User: The target is a class II bacteriocin with a double-glycine leader peptide, from the Terrabacteria group, possibly just one domain of it. Where does this 81-residue minibinder sit?

Target: MKAGYLVGKWIEKKLKSMGQNAIVTFLAKSVGKTVAKKIVSKVVAVGATAAAGYVASLLGASGSIAGPIGTIIGGATGWL

Starting binder: MSEEEKEEDEELVKELDRELEEMSKFLKRLKERLEEAEEKLKSNGSEEIERQIEALLEAIASTEQQIALLQAIKEHEKRES

Here is the predicted structure of the unmutated complex.
Amino acid sequence: MKAGYLVGKWIEKKLKSMGQNAIVTFLAKSVGKTVAKKIVSKVVAVGATAAAGYVASLLGASGSIAGPIGTIIGGATGWL
Amino acid sequence: MSEEEKEEDEELVKELDRELEEMSKFLKRLKERLEEAEEKLKSNGSEEIERQIEALLEAIASTEQQIALLQAIKEHEKRES
């Protein structure tokens, strides 16, 4: 799944028209201001492609698929 | 807006739609797994099954949040088109 990449691509596109603060404000409605700032800052620094994994980990961490939870689900179901 | 930018915008919305469809299928499988784990808990509960249920609930919440985020982005793009 490419959610982190698609969010990053959208950010790159909107930096031309919305500006960084407005993008953070938009994302903060979904992920909170701290996570939104981290996502946008990373995409600005390295671009959507390079940031995709970082963004995916932050989206999962805010909703908790990362780390031990992913291991427990994978070990139990084998095919998620 | 140039022709190239129009094509990129249309491609992004199409990719968002496809990703949302994939996430919906993943969410369905997570919910199916949750139902199976809850049934196992009734029959033969264990700490491992309880941890599985906890993990599945957290994964479901995360997937639902990501779906809502991607839907919000898609709606924003449709309004600006």

Reply: Two binder helices lie across a mostly helical site. It includes the target's Leu6, Trp10 and Phe26, several lysines, and a hydrophobic stretch from Ile65 to Leu80. All structures and binding effects here are computed, not measured. Each variant is compared with the working design, the best so far.

User: What does Gln52Ala + Glu58Ala do? The binder's Gln52 grazes target Ile72, and Glu58 rests against Ile69.

Reply: The pair is predicted to leave binding about the same, so it is not kept. Ala52 meets target Trp79, while Ala58 only brushes Ser64. Neither original side chain seems essential.

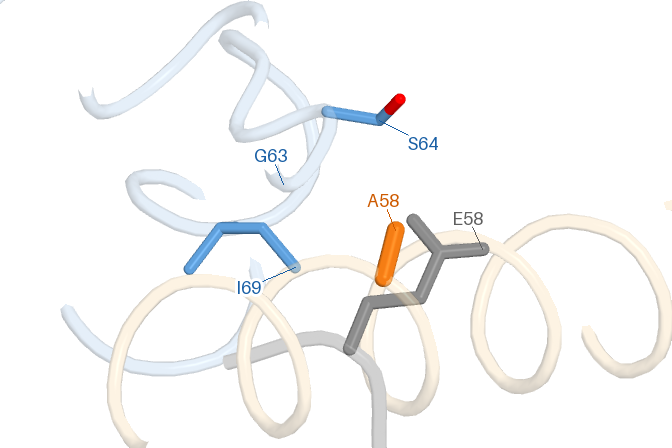
Glu58Ala near target Gly63, Ser64 and Ile69, with the old side chain gray, the new one orange and target residues blue. The close-ups each come from a single predicted structure, whose polar contacts are dashed; only those that persist from model to model count as bonds in the text.

User: And Ser62Thr + Glu77Phe? Ser62 hydrogen-bonds to the target's Gly63 backbone and touches Ile65. Glu77 hydrogen-bonds to Trp10 and forms salt bridges with Lys13 and Lys14.

Reply: This variant is predicted to weaken binding and is dropped. Thr62 keeps its hydrogen bond but loses its packing. Phe77 lies against the same three target residues, yet cannot pair with their charges or match the hydrogen bond, a plausible cost.

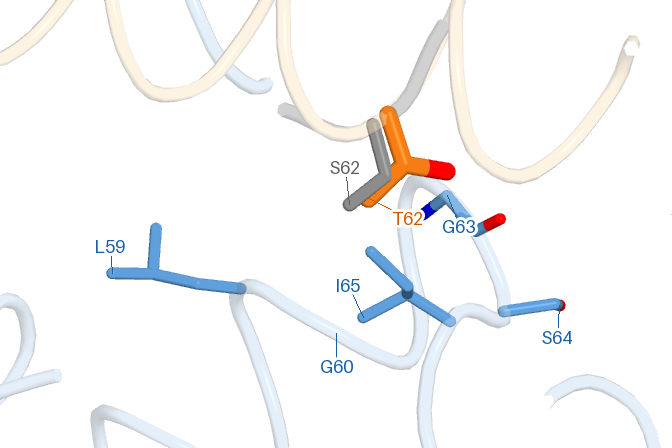
Ser62Thr beside target Gly63, Ser64 and Ile65.

User: What about Gln52Met + Ile73Pro? Gln52 skims target Ile72, and the binder's Ile73 sits against Trp10 and Phe26.

Reply: Binding is predicted to weaken greatly, so the starting design stays. No reliable bound arrangement emerges. Proline lacks the backbone NH that a helix needs and may distort the second helix, though the edits are not separated.

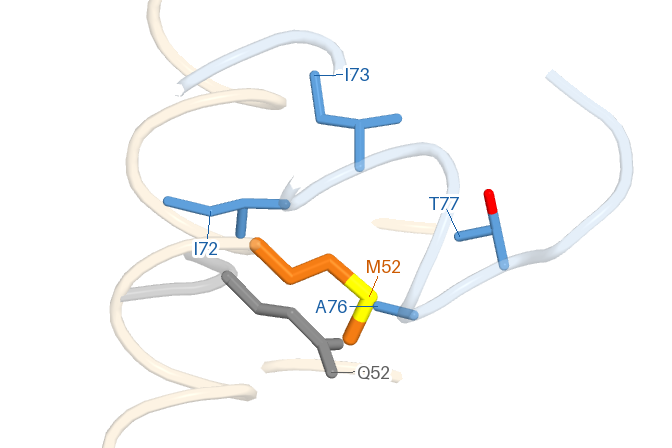
Gln52Met, laid onto the earlier design's pose, near target Ile72, Ile73 and Ala76.

User: How does Leu12Phe + Ala61Ser fare? Leu12 contacts target Trp10, and Ala61 hardly reaches Gly63.

Reply: It is predicted to strengthen binding and becomes the working design. Phe12 spans target Leu6, Lys9 and Trp10, and binder Glu15 gains a salt bridge to Lys9. Ser61 makes no lasting contact, so the broader aromatic surface is the likelier contributor.

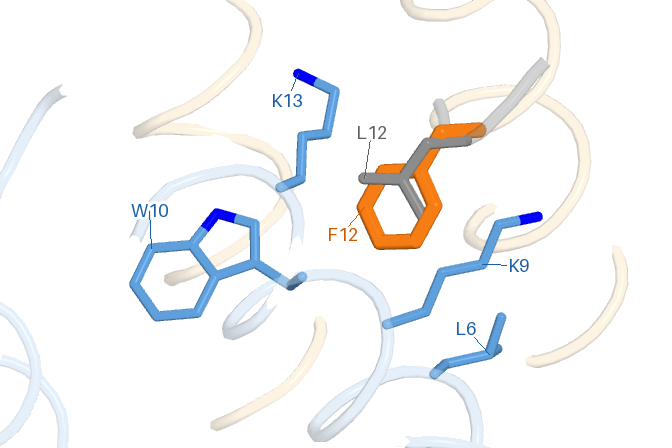
Leu12Phe among target Leu6, Lys9, Trp10 and Lys13.

User: Take Gln66His + Leu70Trp. Gln66 now hydrogen-bonds to target Ser64, and Leu70 touches Ala3.

Reply: These edits are predicted to impair binding severely and are discarded. His66 meets Leu59 and Ala61, and Trp70 adds Val7, but the binder's first helix loses its hold on Lys9 and a contact with Met1. The bulky rings may shift the target.

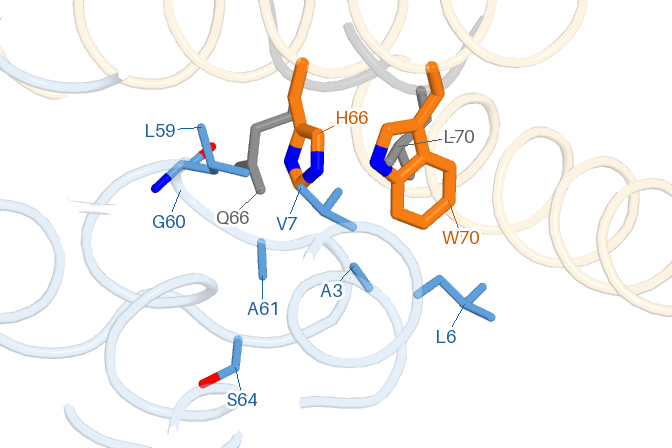
Gln66His + Leu70Trp near target Ala3, Val7, Leu59 and Ala61.

User: And Arg29Lys + Arg33Leu? Arg29 hydrogen-bonds to the backbone of target Leu80, and Arg33 leans on Trp79.

Reply: Predicted binding hardly changes, and the arginines stay. Lys29 has no persistent partner, while Leu33 touches Leu80. This end of the target appears tolerant.

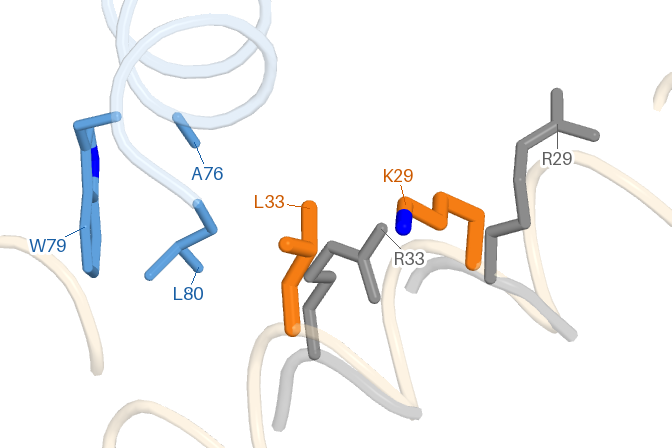
Arg29Lys + Arg33Leu beside target Trp79 and Leu80.

User: What of Gln66Phe + His76Asp? Gln66 bonds to target Ser64, and His76 lies against Trp10 and Phe26.

Reply: Together they are predicted to weaken binding and are set aside. Phe66 reaches Ala3, Ala56 and Leu59, and Asp76 adds a hydrogen bond to Trp10 and a salt bridge to Lys14. However, the binder's contacts with Lys9 and Ser62's bond to Gly63 vanish, which may outweigh those gains.

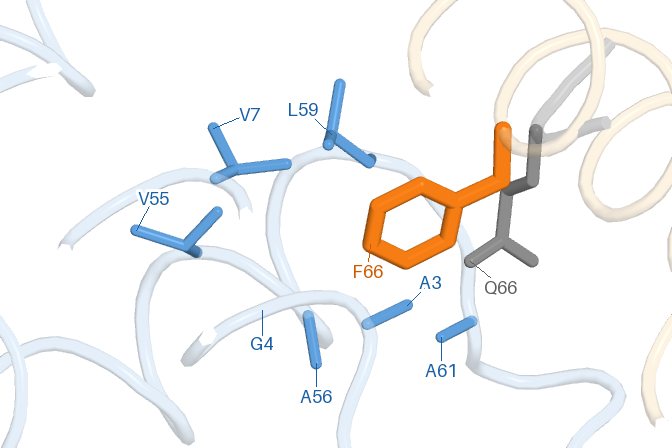
Gln66Phe near target Ala3, Ala56 and Leu59.

User: Suppose the pair is Ser62Gly + His76Asp. Ser62 hydrogen-bonds to the target backbone from Gly63 to Ile65, and His76 touches Trp10 and Phe26.

Reply: This is also predicted to impair binding, so neither edit stays. Gly62 loses those bonds, and glycine tends to destabilize helices. Asp76 again bonds to Trp10 and Lys14 but no longer packs against the tryptophan. Either edit could be responsible.

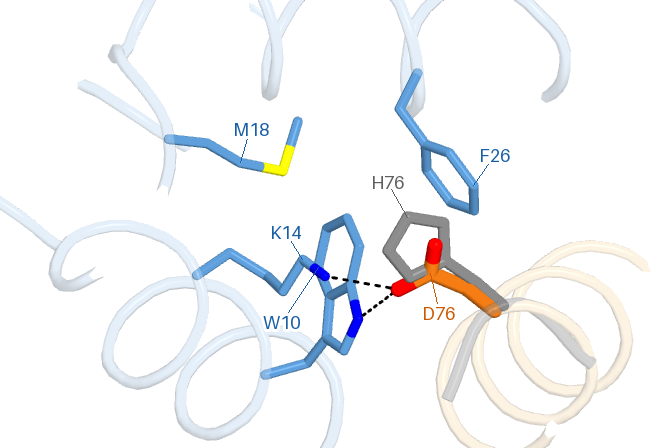
His76Asp among target Trp10, Lys14 and Phe26.

User: How about Glu15Tyr + Gln66Ser? Glu15 touches target Leu6 and pairs with Lys9, while Gln66 bonds to Ser64.

Reply: The variant is predicted to weaken binding and is not adopted. Tyr15 only grazes Leu6, and Ser66 scarcely reaches Leu59 and Gly60. Losing both a salt bridge and a hydrogen bond probably matters.

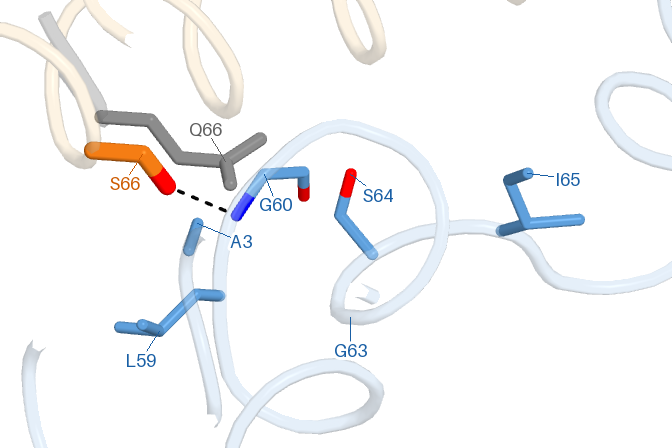
Gln66Ser near target Leu59, Gly60 and Ser64.

User: And Asp9Ser + Glu19Trp? Asp9 pairs with target Lys13. Glu19 contacts Met1, Lys2 and Leu6 and hydrogen-bonds to the Lys2 backbone.

Reply: They are predicted to weaken binding sharply, and both are dropped. Ser9 gives up the salt bridge. Trp19 covers Lys2, Ala3 and Leu6 without the hydrogen bond. Glutamate probably suits the exposed backbone NH groups at the start of this target helix better.

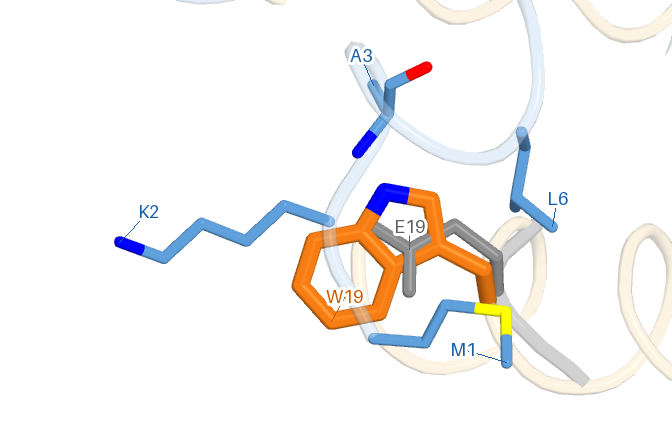
Glu19Trp beside target Met1, Lys2, Ala3 and Leu6.

User: What happens with Glu19Pro + Gln65Glu? Glu19 holds that same helix end, and Gln65 brushes target Ser62 and Gly63.

Reply: The pair is predicted to impair binding heavily and is rejected. The complex cannot be modelled with confidence. Proline would remove the glutamate's hydrogen bond and could kink the first helix, while the effect of Glu65 remains unknown.

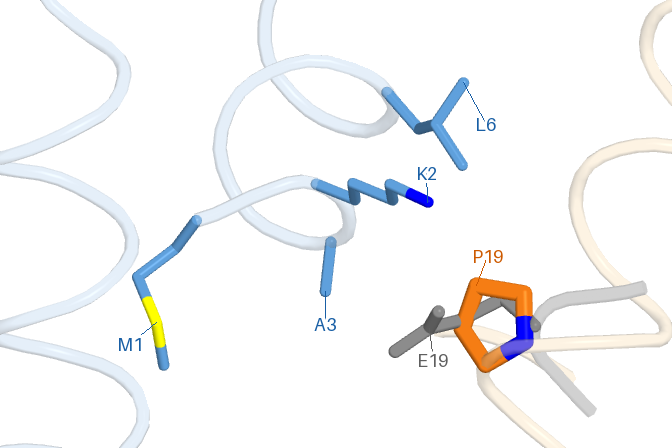
Glu19Pro near target Met1, Lys2, Ala3 and Leu6.

User: Consider Phe12Leu + Glu58Asn. Phe12 spans target Leu6, Lys9 and Trp10, and Glu58 meets Ile69.

Reply: Binding is predicted to weaken, so Phe12 and Glu58 remain. Leu12 retains only Trp10, and Asn58 skims Gly63 and Ile69. Since an earlier variant tolerates alanine at 58, losing the ring is the likelier cause.

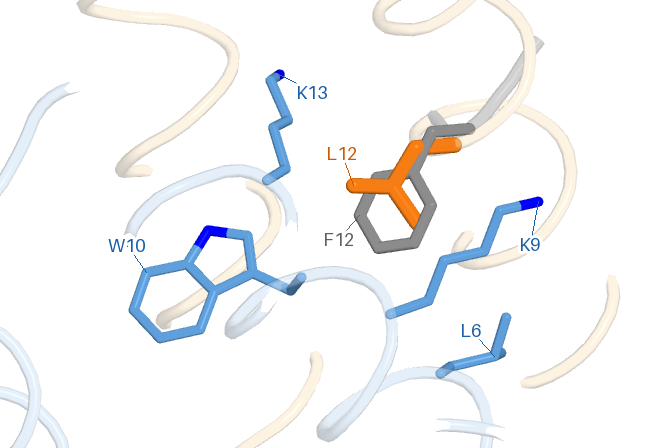
Phe12Leu among target Leu6, Lys9 and Trp10.

User: And Glu15Asp + Ile73Val? Glu15 contacts target Leu6 and Lys9, and binder Ile73 touches Val7, Trp10 and Phe26.

Reply: Shortening both is predicted to impair binding, and the variant is dropped. Asp15 loses the salt bridge, and Val73 keeps only Trp10. Reach seems to matter even when the chemistry is conserved, though the loss cannot be assigned to either position.

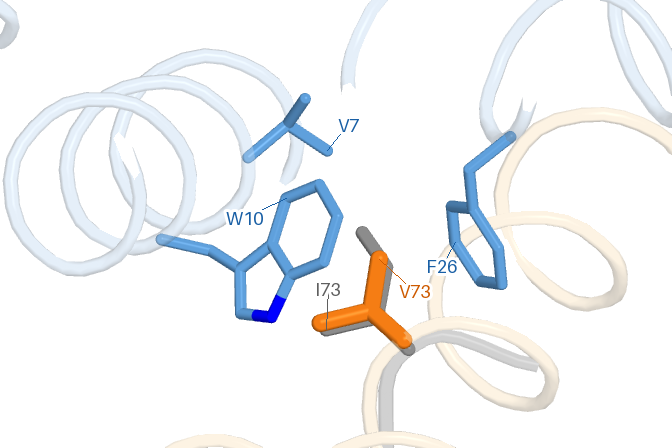
Ile73Val facing target Val7, Trp10 and Phe26.

User: What about Phe26Leu + Ser61Met? The binder's Phe26 touches target Met1, Ile65 and Leu80, while Ser61 has no steady partner.

Reply: No clear change in binding is predicted, so the working design stands. Leu26 keeps only Met1, and Met61 stays uninvolved. A smaller hydrophobic residue may suffice at 26.

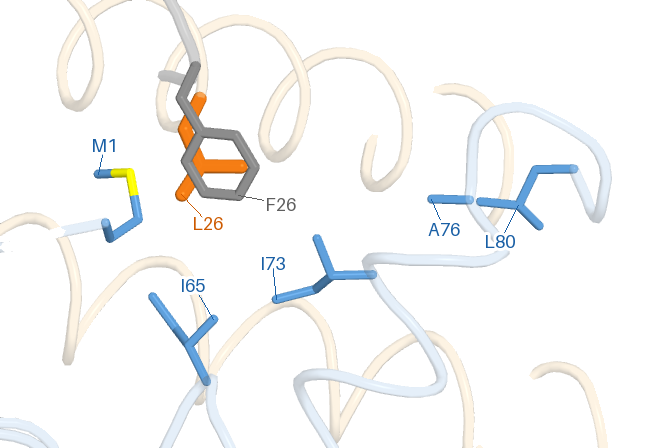
Phe26Leu near target Met1, Ile65 and Leu80.

User: And Phe26Lys + Leu56Ile? Binder Phe26 has those same partners, and Leu56 contacts target Ile73 and Trp79.

Reply: This one is predicted to weaken binding and is left behind. Lys26 touches only Leu80, Ile56 loses Trp79, and binder Glu19 loses its bond to Lys2. A charge may sit poorly among these nonpolar neighbors, though Ile56 could contribute.

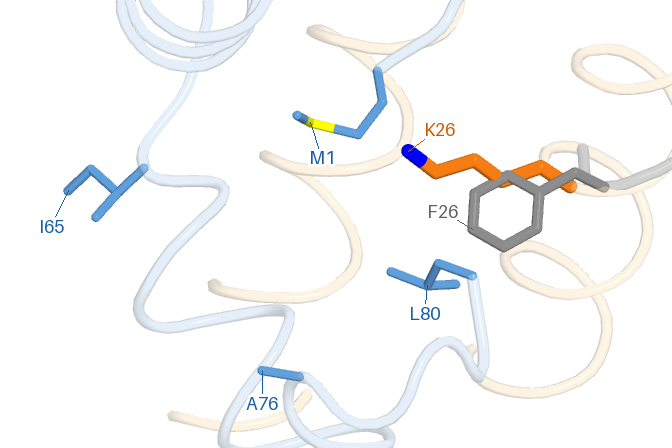
Phe26Lys near target Met1, Ile65 and Leu80.

User: How does Glu38Ile + Gln66Thr do? Glu38 makes no regular target contact, and Gln66 hydrogen-bonds to Ser64.

Reply: It is predicted to improve binding and becomes the working design. Thr66 hydrogen-bonds to the target's Leu59 backbone, binder Glu19 gains a bond to Ala3, and Leu69 reaches Leu27. Threonine may fit more snugly than serine or the rings, but each comes with a different partner edit. Ile38 makes no steady contact, so any effect it has is likely indirect.

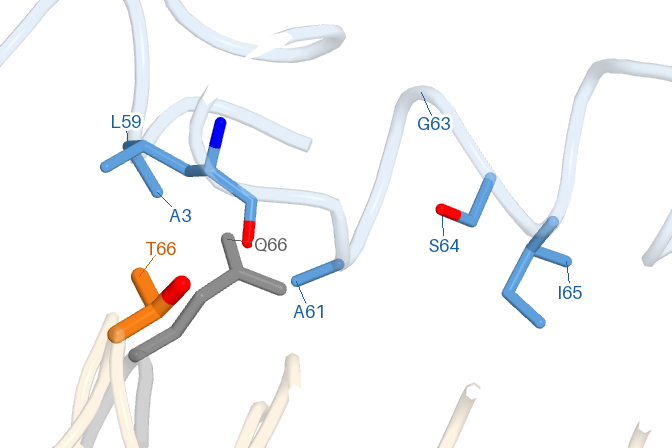
Gln66Thr near target Leu59, Ala61 and Ser64.

User: And Ile49Val + Ser62Asn? Ile49 has no consistent target partner, and Ser62 now rests against Gly60.

Reply: They are predicted to leave binding essentially unchanged and are not kept. Val49 likewise has no partner, and Asn62 preserves the Gly60 contact, so the interface apparently changes little.

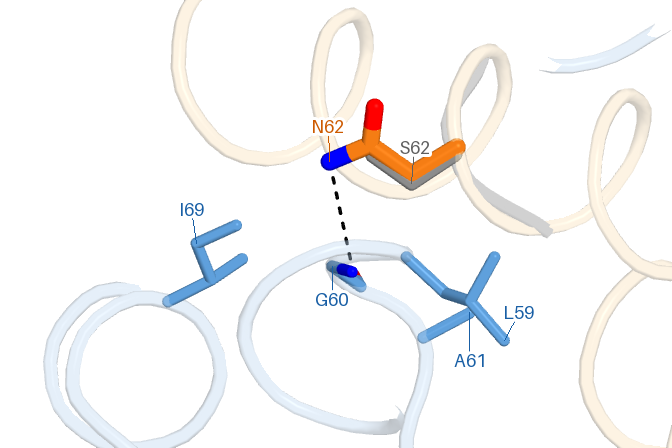
Ser62Asn beside target Leu59, Gly60 and Ala61.

User: Which design comes out best?

Reply: The one carrying Leu12Phe + Glu38Ile + Ala61Ser + Gln66Thr. It is predicted to bind far better than the start, with a confidently modelled interface.

Final binder: MSEEEKEEDEEFVKELDRELEEMSKFLKRLKERLEEAIEKLKSNGSEEIERQIEALLEAISSTEQTIALLQAIKEHEKRES

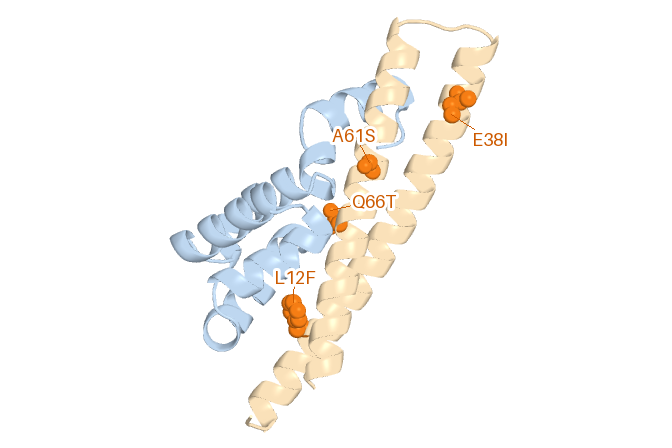
The whole final complex, with the target pale blue, the binder pale orange and the changed side chains as orange spheres.

User: So what does this target want from a binder?

Reply: The predictions favor hydrophobic cover around the target's Leu6, Val7, Trp10 and Phe26, supplied by an aromatic ring at binder position 12, isoleucine at 73 and histidine at 76. They favor acidic binder residues nearby: Asp9, Glu15, Glu77 and Glu80 pair with target lysines, while Glu19 bonds to the backbone of Lys2 and Ala3. Near target Leu59 and Gly60, compact polar residues such as the binder's Thr66 and Ser62 fit. Binder position 26 appears to prefer a hydrophobic side chain, whereas 29, 33 and 61 look permissive.

The predictions disfavor proline within the helices, glycine at 62, bulky rings at 19, 66 and 70, and shortened side chains at 15 and 73. Trading a salt bridge for a ring also looks costly. Because every variant pairs two edits, these single-position preferences remain inferences.